Mutating a minibinder against a DUF2442 domain-containing protein

The starting design was a helical, 92-residue minibinder against a DUF2442 domain-containing protein from a Deltaproteobacteria bacterium. All structures and outcomes here were computed, not measured, and real binding may differ.

Target sequence: MISIKTAKHLGDYRIRLKFSNNLVGVADLEDTITNDRRSVFRELSDSVKFRDFRTDGYTICWGNGLDLAPEYLFFLAFRNDPTWQHQFFDWGYLKLEATEAAA

Starting design: MEELLEELRKRLIKAFEKAIEKGLPPVSIDSKLRKVVKEFLEERPDLDPEVREALKRKMGNAIRSFFIFLLVKDGDIEPEEAKEKLIKLLNQ

Here is the predicted structure of the unmutated complex.
Amino acid sequence: MISIKTAKHLGDYRIRLKFSNNLVGVADLEDTITNDRRSVFRELSDSVKFRDFRTDGYTICWGNGLDLAPEYLFFLAFRNDPTWQHQFFDWGYLKLEATEAAA
Amino acid sequence: MEELLEELRKRLIKAFEKAIEKGLPPVSIDSKLRKVVKEFLEERPDLDPEVREALKRKMGNAIRSFFIFLLVKDGDIEPEEAKEKLIKLLNQ
């Protein structure tokens, strides 16, 4: 299973991540943070609170209880990479509209 | 193998029920479910590769259930309906 080795805030909602498979990518969490009105996301629109994440050796998490799956972060970082699309489907991140890929 | 699938299913359903009760956002529910599967597999390092792959497919079904919670978030279905749909997916 994939995990997060290191994480660095790059400003705005962008986090540079090194994954356990040694790939490095940038996850942009702007849509994740701004498309949901729940208080846990509104709190993270504050850049001081957003940058105050930590890793537990598996993924990243914030003090307000939010954590995100390493698979989700990898999806955000590599979502346009054609070599990973089958993996994203298997992980469930490609929508059900992609039923043509589901067999 | 059926006993392992049943135990994993129970853990996933319990995690879903807790997440619904707490009002967790869909991406946090996603994280909790994947962690349940990860920890379940780590407790059992000697699993037959075929069994391990079957358990990973249960993770995929759990993620498809993620879209059901998006419908609840948008107000398109009630939380109880989302729970029933989730249970059906996990029983596959």

The binder's second helix lay across the target, with V27 against target F41, L68 and Y72, S31 and K32 bonding to target D67, and R34 reaching target W91 and Y93. In the preceding loop, P25 rested on target R38, V40 and F41. The third helix met the target around W91 and G92. Below, residues belong to the binder unless marked as the target's.

Trial 1 changed R to G at position 34 and G to E at position 60. Predicted affinity rose above that of the start, making this the baseline for further mutations. Position 34 gave up its hydrogen bonds to target W91 and Y93, while E60, in the third helix, bonded to the backbone of target M1. The binder shifted, gaining hydrogen bonds from V27's backbone to target A69 and from S28 to target D67. This reseating may explain the gain, though neither mutation was isolated.

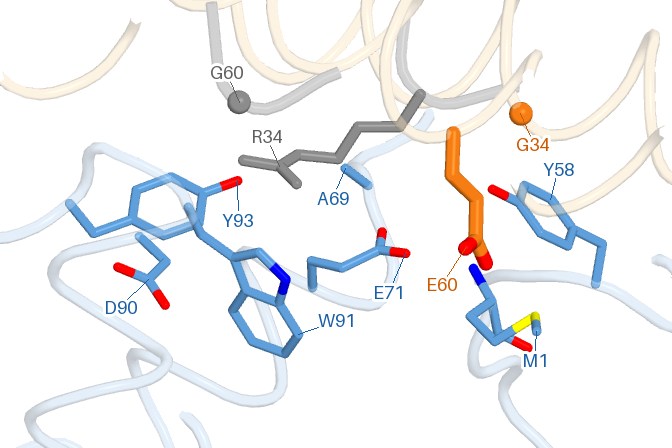
R to G at position 34 and G to E at position 60, old side chains gray and new orange, with target residues including M1, Y58, W91 and Y93 in blue. Only one of the repeated predictions is pictured each time, with dashes for its possible hydrogen bonds; only those that persist from model to model count as bonds in the text.

Trial 2 changed P to L at position 25 and E to Y at position 60. The predicted effect was to weaken binding greatly. P25 had nestled among target R38, V40, F41 and L66, and E60 had held target M1. The variant could not be placed reliably, leaving the cause unresolved.

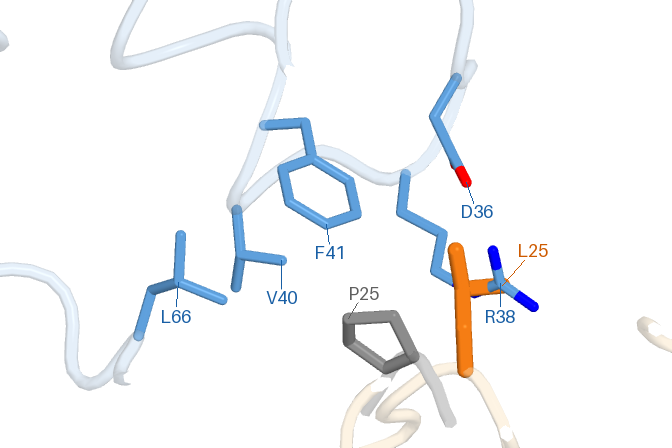
P to L at position 25, overlaid on the earlier pose, near target R38, V40, F41 and L66.

Trial 3 changed V to H at position 27 and S to A at position 31: probably looser than the baseline, by the prediction. H27 kept the backbone bond to target A69 but traded target L68 for Y93. A31 stayed against target D67, L68 and A69, without the hydroxyl that had bonded to the aspartate.

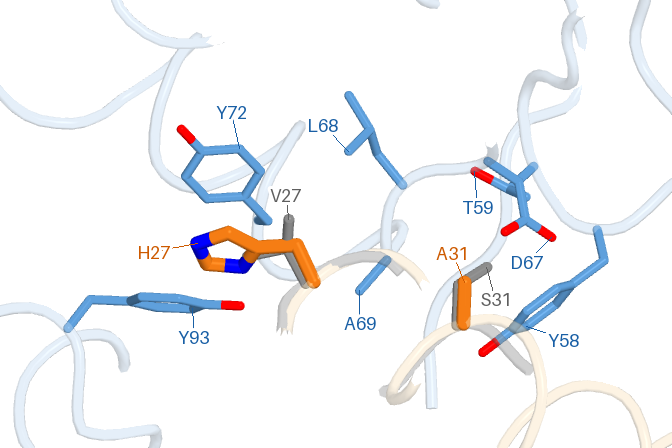
V to H at position 27 and S to A at position 31, with target D67, L68, A69, Y72 and Y93.

Trial 4 changed V to H at position 27 alone. With it in place, the target was predicted to be engaged far worse than by the baseline. Contact with target L68 again disappeared, suggesting that a larger, polar ring suited this hydrophobic spot poorly. Alanine at 31 had apparently softened the damage, though the contacts did not show how.

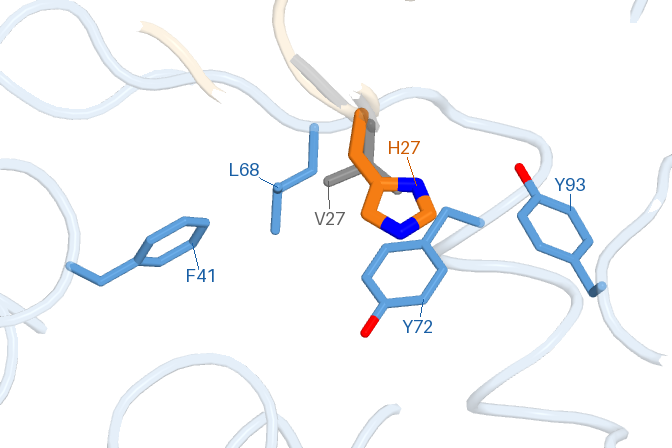
V to H at position 27, with target F41, L68, Y72 and Y93.

Trial 5 changed P to L at position 25 and D to R at position 74. The modelled grip was much looser than before. Of proline's partners, L25 kept only target R38. Loop position 74 lost its salt bridge to that arginine and met target N35, D36 and R37 instead. The binder shifted, pulling V27 and S31 off target L68. Either the lost proline rigidity or the charge reversal could have been responsible.

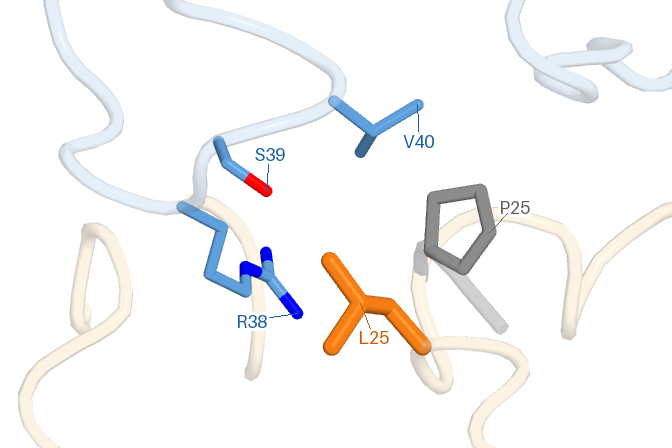
P to L at position 25, with the old binder overlaid on the new pose, near target R38, S39 and V40.

Trial 6 changed K to S at position 32. Predicted affinity sank below the baseline's. Lysine had formed a salt bridge with target D67 and a hydrogen bond to the backbone of target G65. Serine only grazed the aspartate, and S28 lost a bond to it too. Reach and positive charge both seemed to matter.

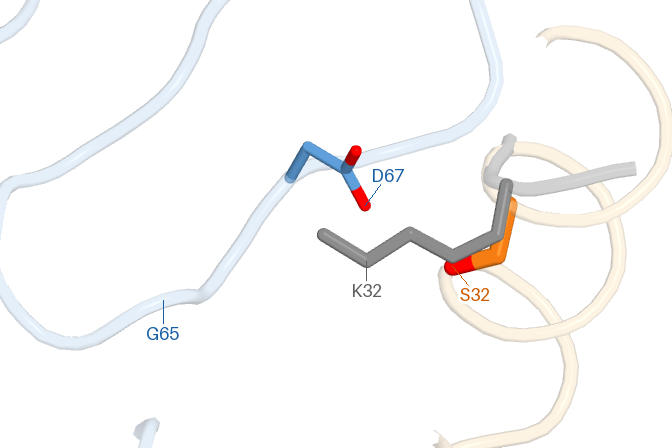
K to S at position 32, with target G65 and D67.

Trial 7 changed L to M at position 24 and E to D at position 42. The computed effect was to strengthen binding, and both joined the baseline. In the loop, leucine had only brushed target R38 and V40, whereas the longer, flexible methionine settled against the valine. Elsewhere, D30 regained a hydrogen bond to target Y93. Position 42, in the second helix, made no lasting contact either way, so M24 was the likelier but unproven contributor.

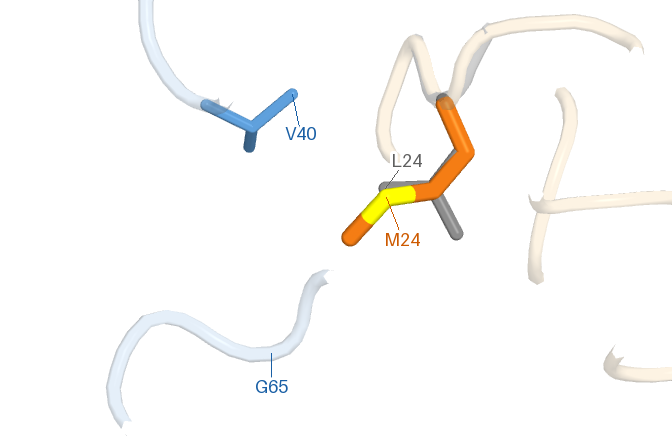
L to M at position 24, with target V40 and G65.

Trial 8 changed D to Y at position 30: predicted to be far looser than the baseline. This second-helix position swapped its hydrogen bond from target Y93 to E71, while E60 and R64 lost their bonds to the target backbone. The bulky ring may have unsettled the neighboring third helix.

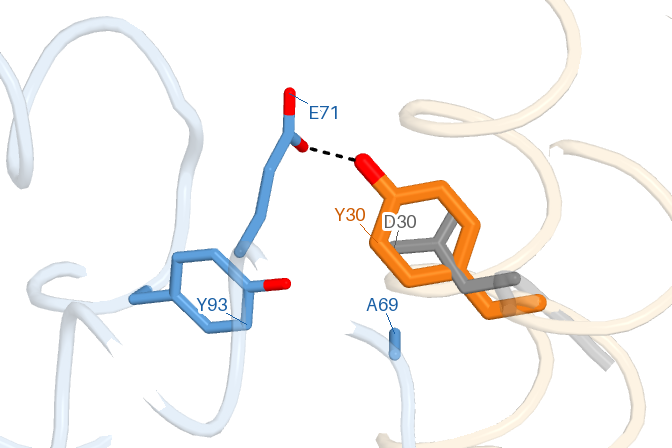
D to Y at position 30, with target A69, E71 and Y93.

Trial 9 changed K to Y at position 32. With tyrosine there, modelled engagement of the target was far worse than the baseline's, and no dependable placement emerged. A neutral aromatic ring could not reproduce lysine's salt bridge to target D67 and may also have crowded the site.

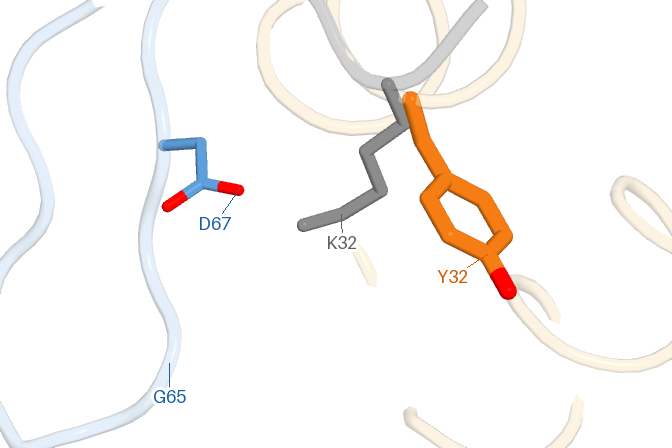
K to Y at position 32, beside target G65 and D67.

Trial 10 changed R to V at position 64 and E to D at position 81. The expected grip was much looser than before. R64 had bonded to the backbone of target W91, and E81, in the fourth helix, to that of target L96. The shorter replacements may have lacked the reach, but the complex was too uncertain to tell.

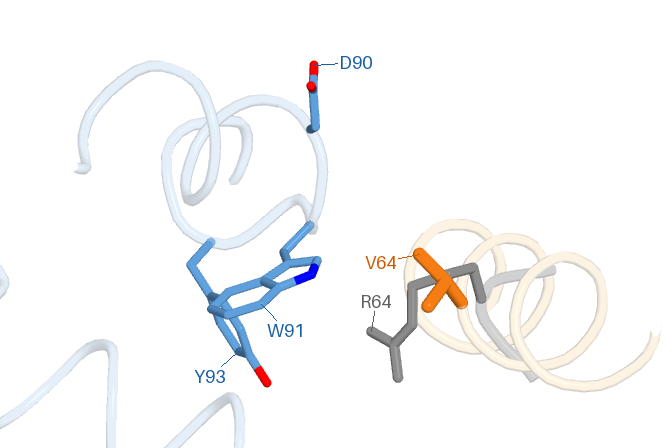
R to V at position 64, with target D90, W91 and Y93.

Trial 11 changed K to I at position 32 and K to M at position 88. Predicted affinity fell far below the baseline's. Position 32 lost its salt bridge to target D67, and position 88, in the fourth helix, lost its bridge to target D90. K35 picked up target D67, apparently without making up for the missing charges.

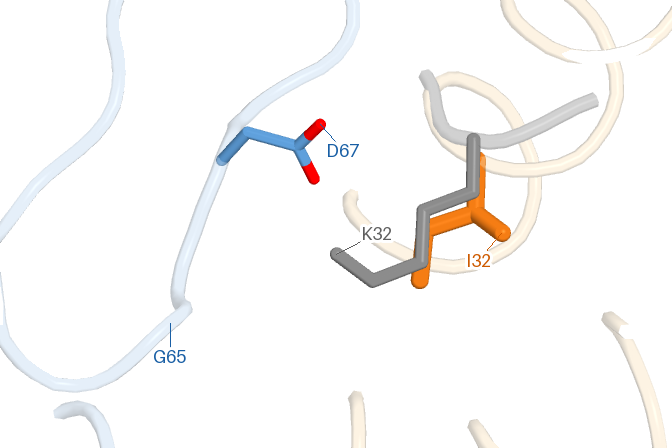
K to I at position 32, near target G65 and D67.

Trial 12 changed K to R at position 32 and K to T at position 88. Together they weakened predicted binding sharply. Arginine preserved the bonds to target G65 and D67, but threonine scarcely reached target D90, and D30 drew near the similarly charged target E71. That pointed toward the lost K88 salt bridge, although a cost from arginine could not be excluded.

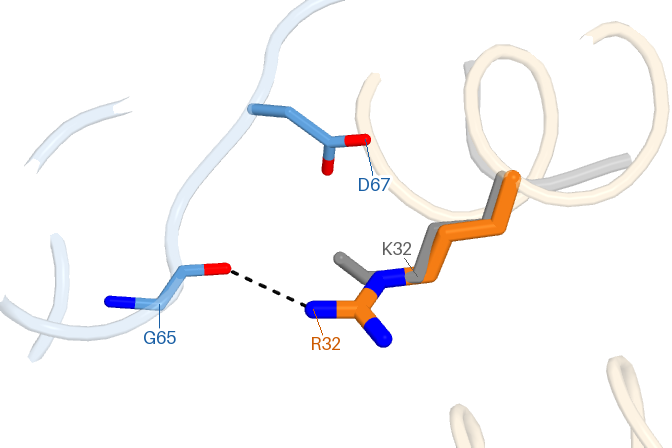
K to R at position 32, with target G65 and D67.

Trial 13 changed K to R at position 56 and F to W at position 67: computed to be much looser than the baseline. In the third helix, R56 largely withdrew from target M1, while W67 added a hydrogen bond to the backbone of target G92. P25 lost target L66, and K85 its bond to target F89. The larger side chains may have disturbed the wider fit.

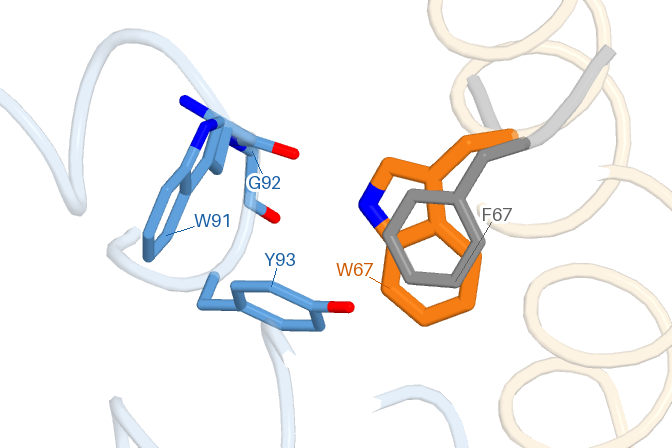
F to W at position 67, with target W91, G92 and Y93.

Trial 14 changed S to I at position 31 and V to E at position 37. The target was expected to be engaged far less well than by the baseline, and no trustworthy arrangement resulted. Isoleucine may have been too bulky for serine's place against target D67, L68 and A69. Glutamate also put a charge where valine, further along that helix, had touched hydrophobic target M1.

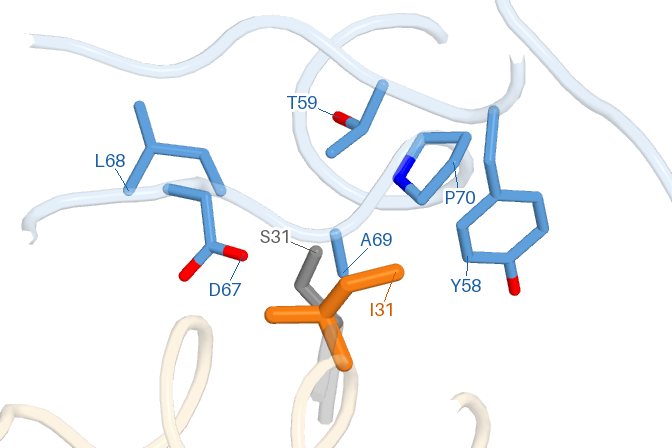
S to I at position 31, with target D67, L68, A69 and P70.

Trial 15 changed P to F at position 25 and V to D at position 27. The predicted grip was far looser than before, and the binder's placement was uncertain. Both original residues had covered a largely hydrophobic patch including target F41, L66 and L68, where extra bulk or a buried charge would plausibly be costly.

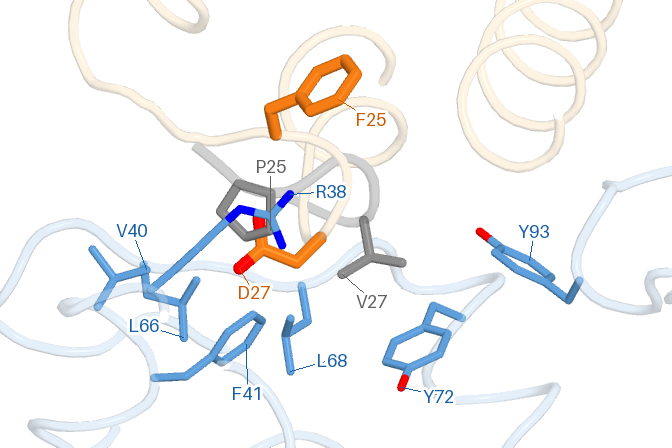
P to F at position 25 and V to D at position 27, overlaid on the earlier pose, near target F41, L66, L68 and Y72.

Trial 16 changed V to R at position 72. Predicted affinity rose above the baseline's, and the mutation was kept. Neither residue at this third-helix position touched the target consistently. M24 gained target L66 and I68 gained target G92, but P25 left target V40, and D30 and E60 lost their hydrogen bonds. These mixed changes did not clearly explain the gain.

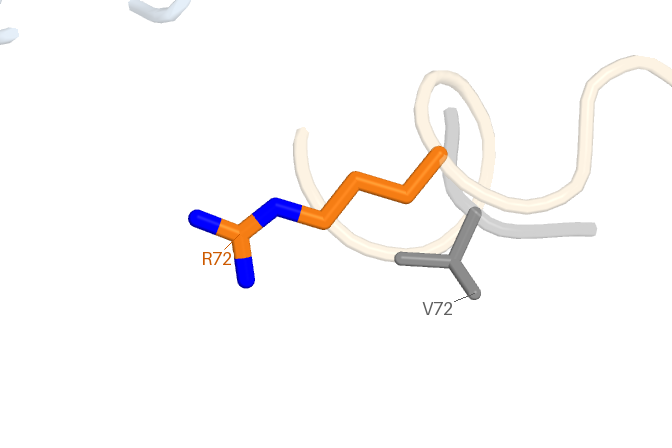
V to R at position 72, with no target residue near enough to draw.

The trial 16 design was the best overall, predicted to bind far better than the start, with a confidently modelled interface. It carried M24, G34, D42, E60 and R72.

Final design: MEELLEELRKRLIKAFEKAIEKGMPPVSIDSKLGKVVKEFLDERPDLDPEVREALKRKMENAIRSFFIFLLRKDGDIEPEEAKEKLIKLLNQ

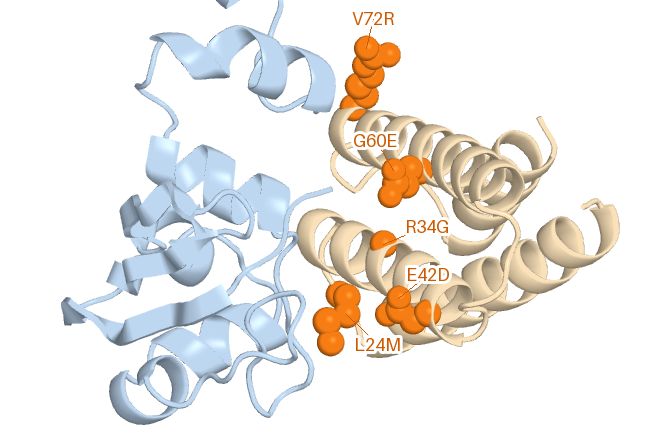
The final complex, target pale blue and binder pale orange, with side chains that differ from the start as orange spheres.

The predictions favored a binder that covered the target's hydrophobic patch around V40, F41, L66 and L68 with a flexible methionine at 24, proline at 25 and a compact nonpolar residue at 27. Around target D67, they favored small side chains at 28 and 31 and lysine at 32. Support came from K35 and K38 against target Y58, and from R64, F67 and I68 along target W91 to Y93, with lysine at 88 probably worth keeping. They disfavored polar residues at 27, neutral replacements at 32 and tyrosine at 30. Extra bulk at 25, 31 or 67 also fared poorly, though it was only tried alongside other mutations.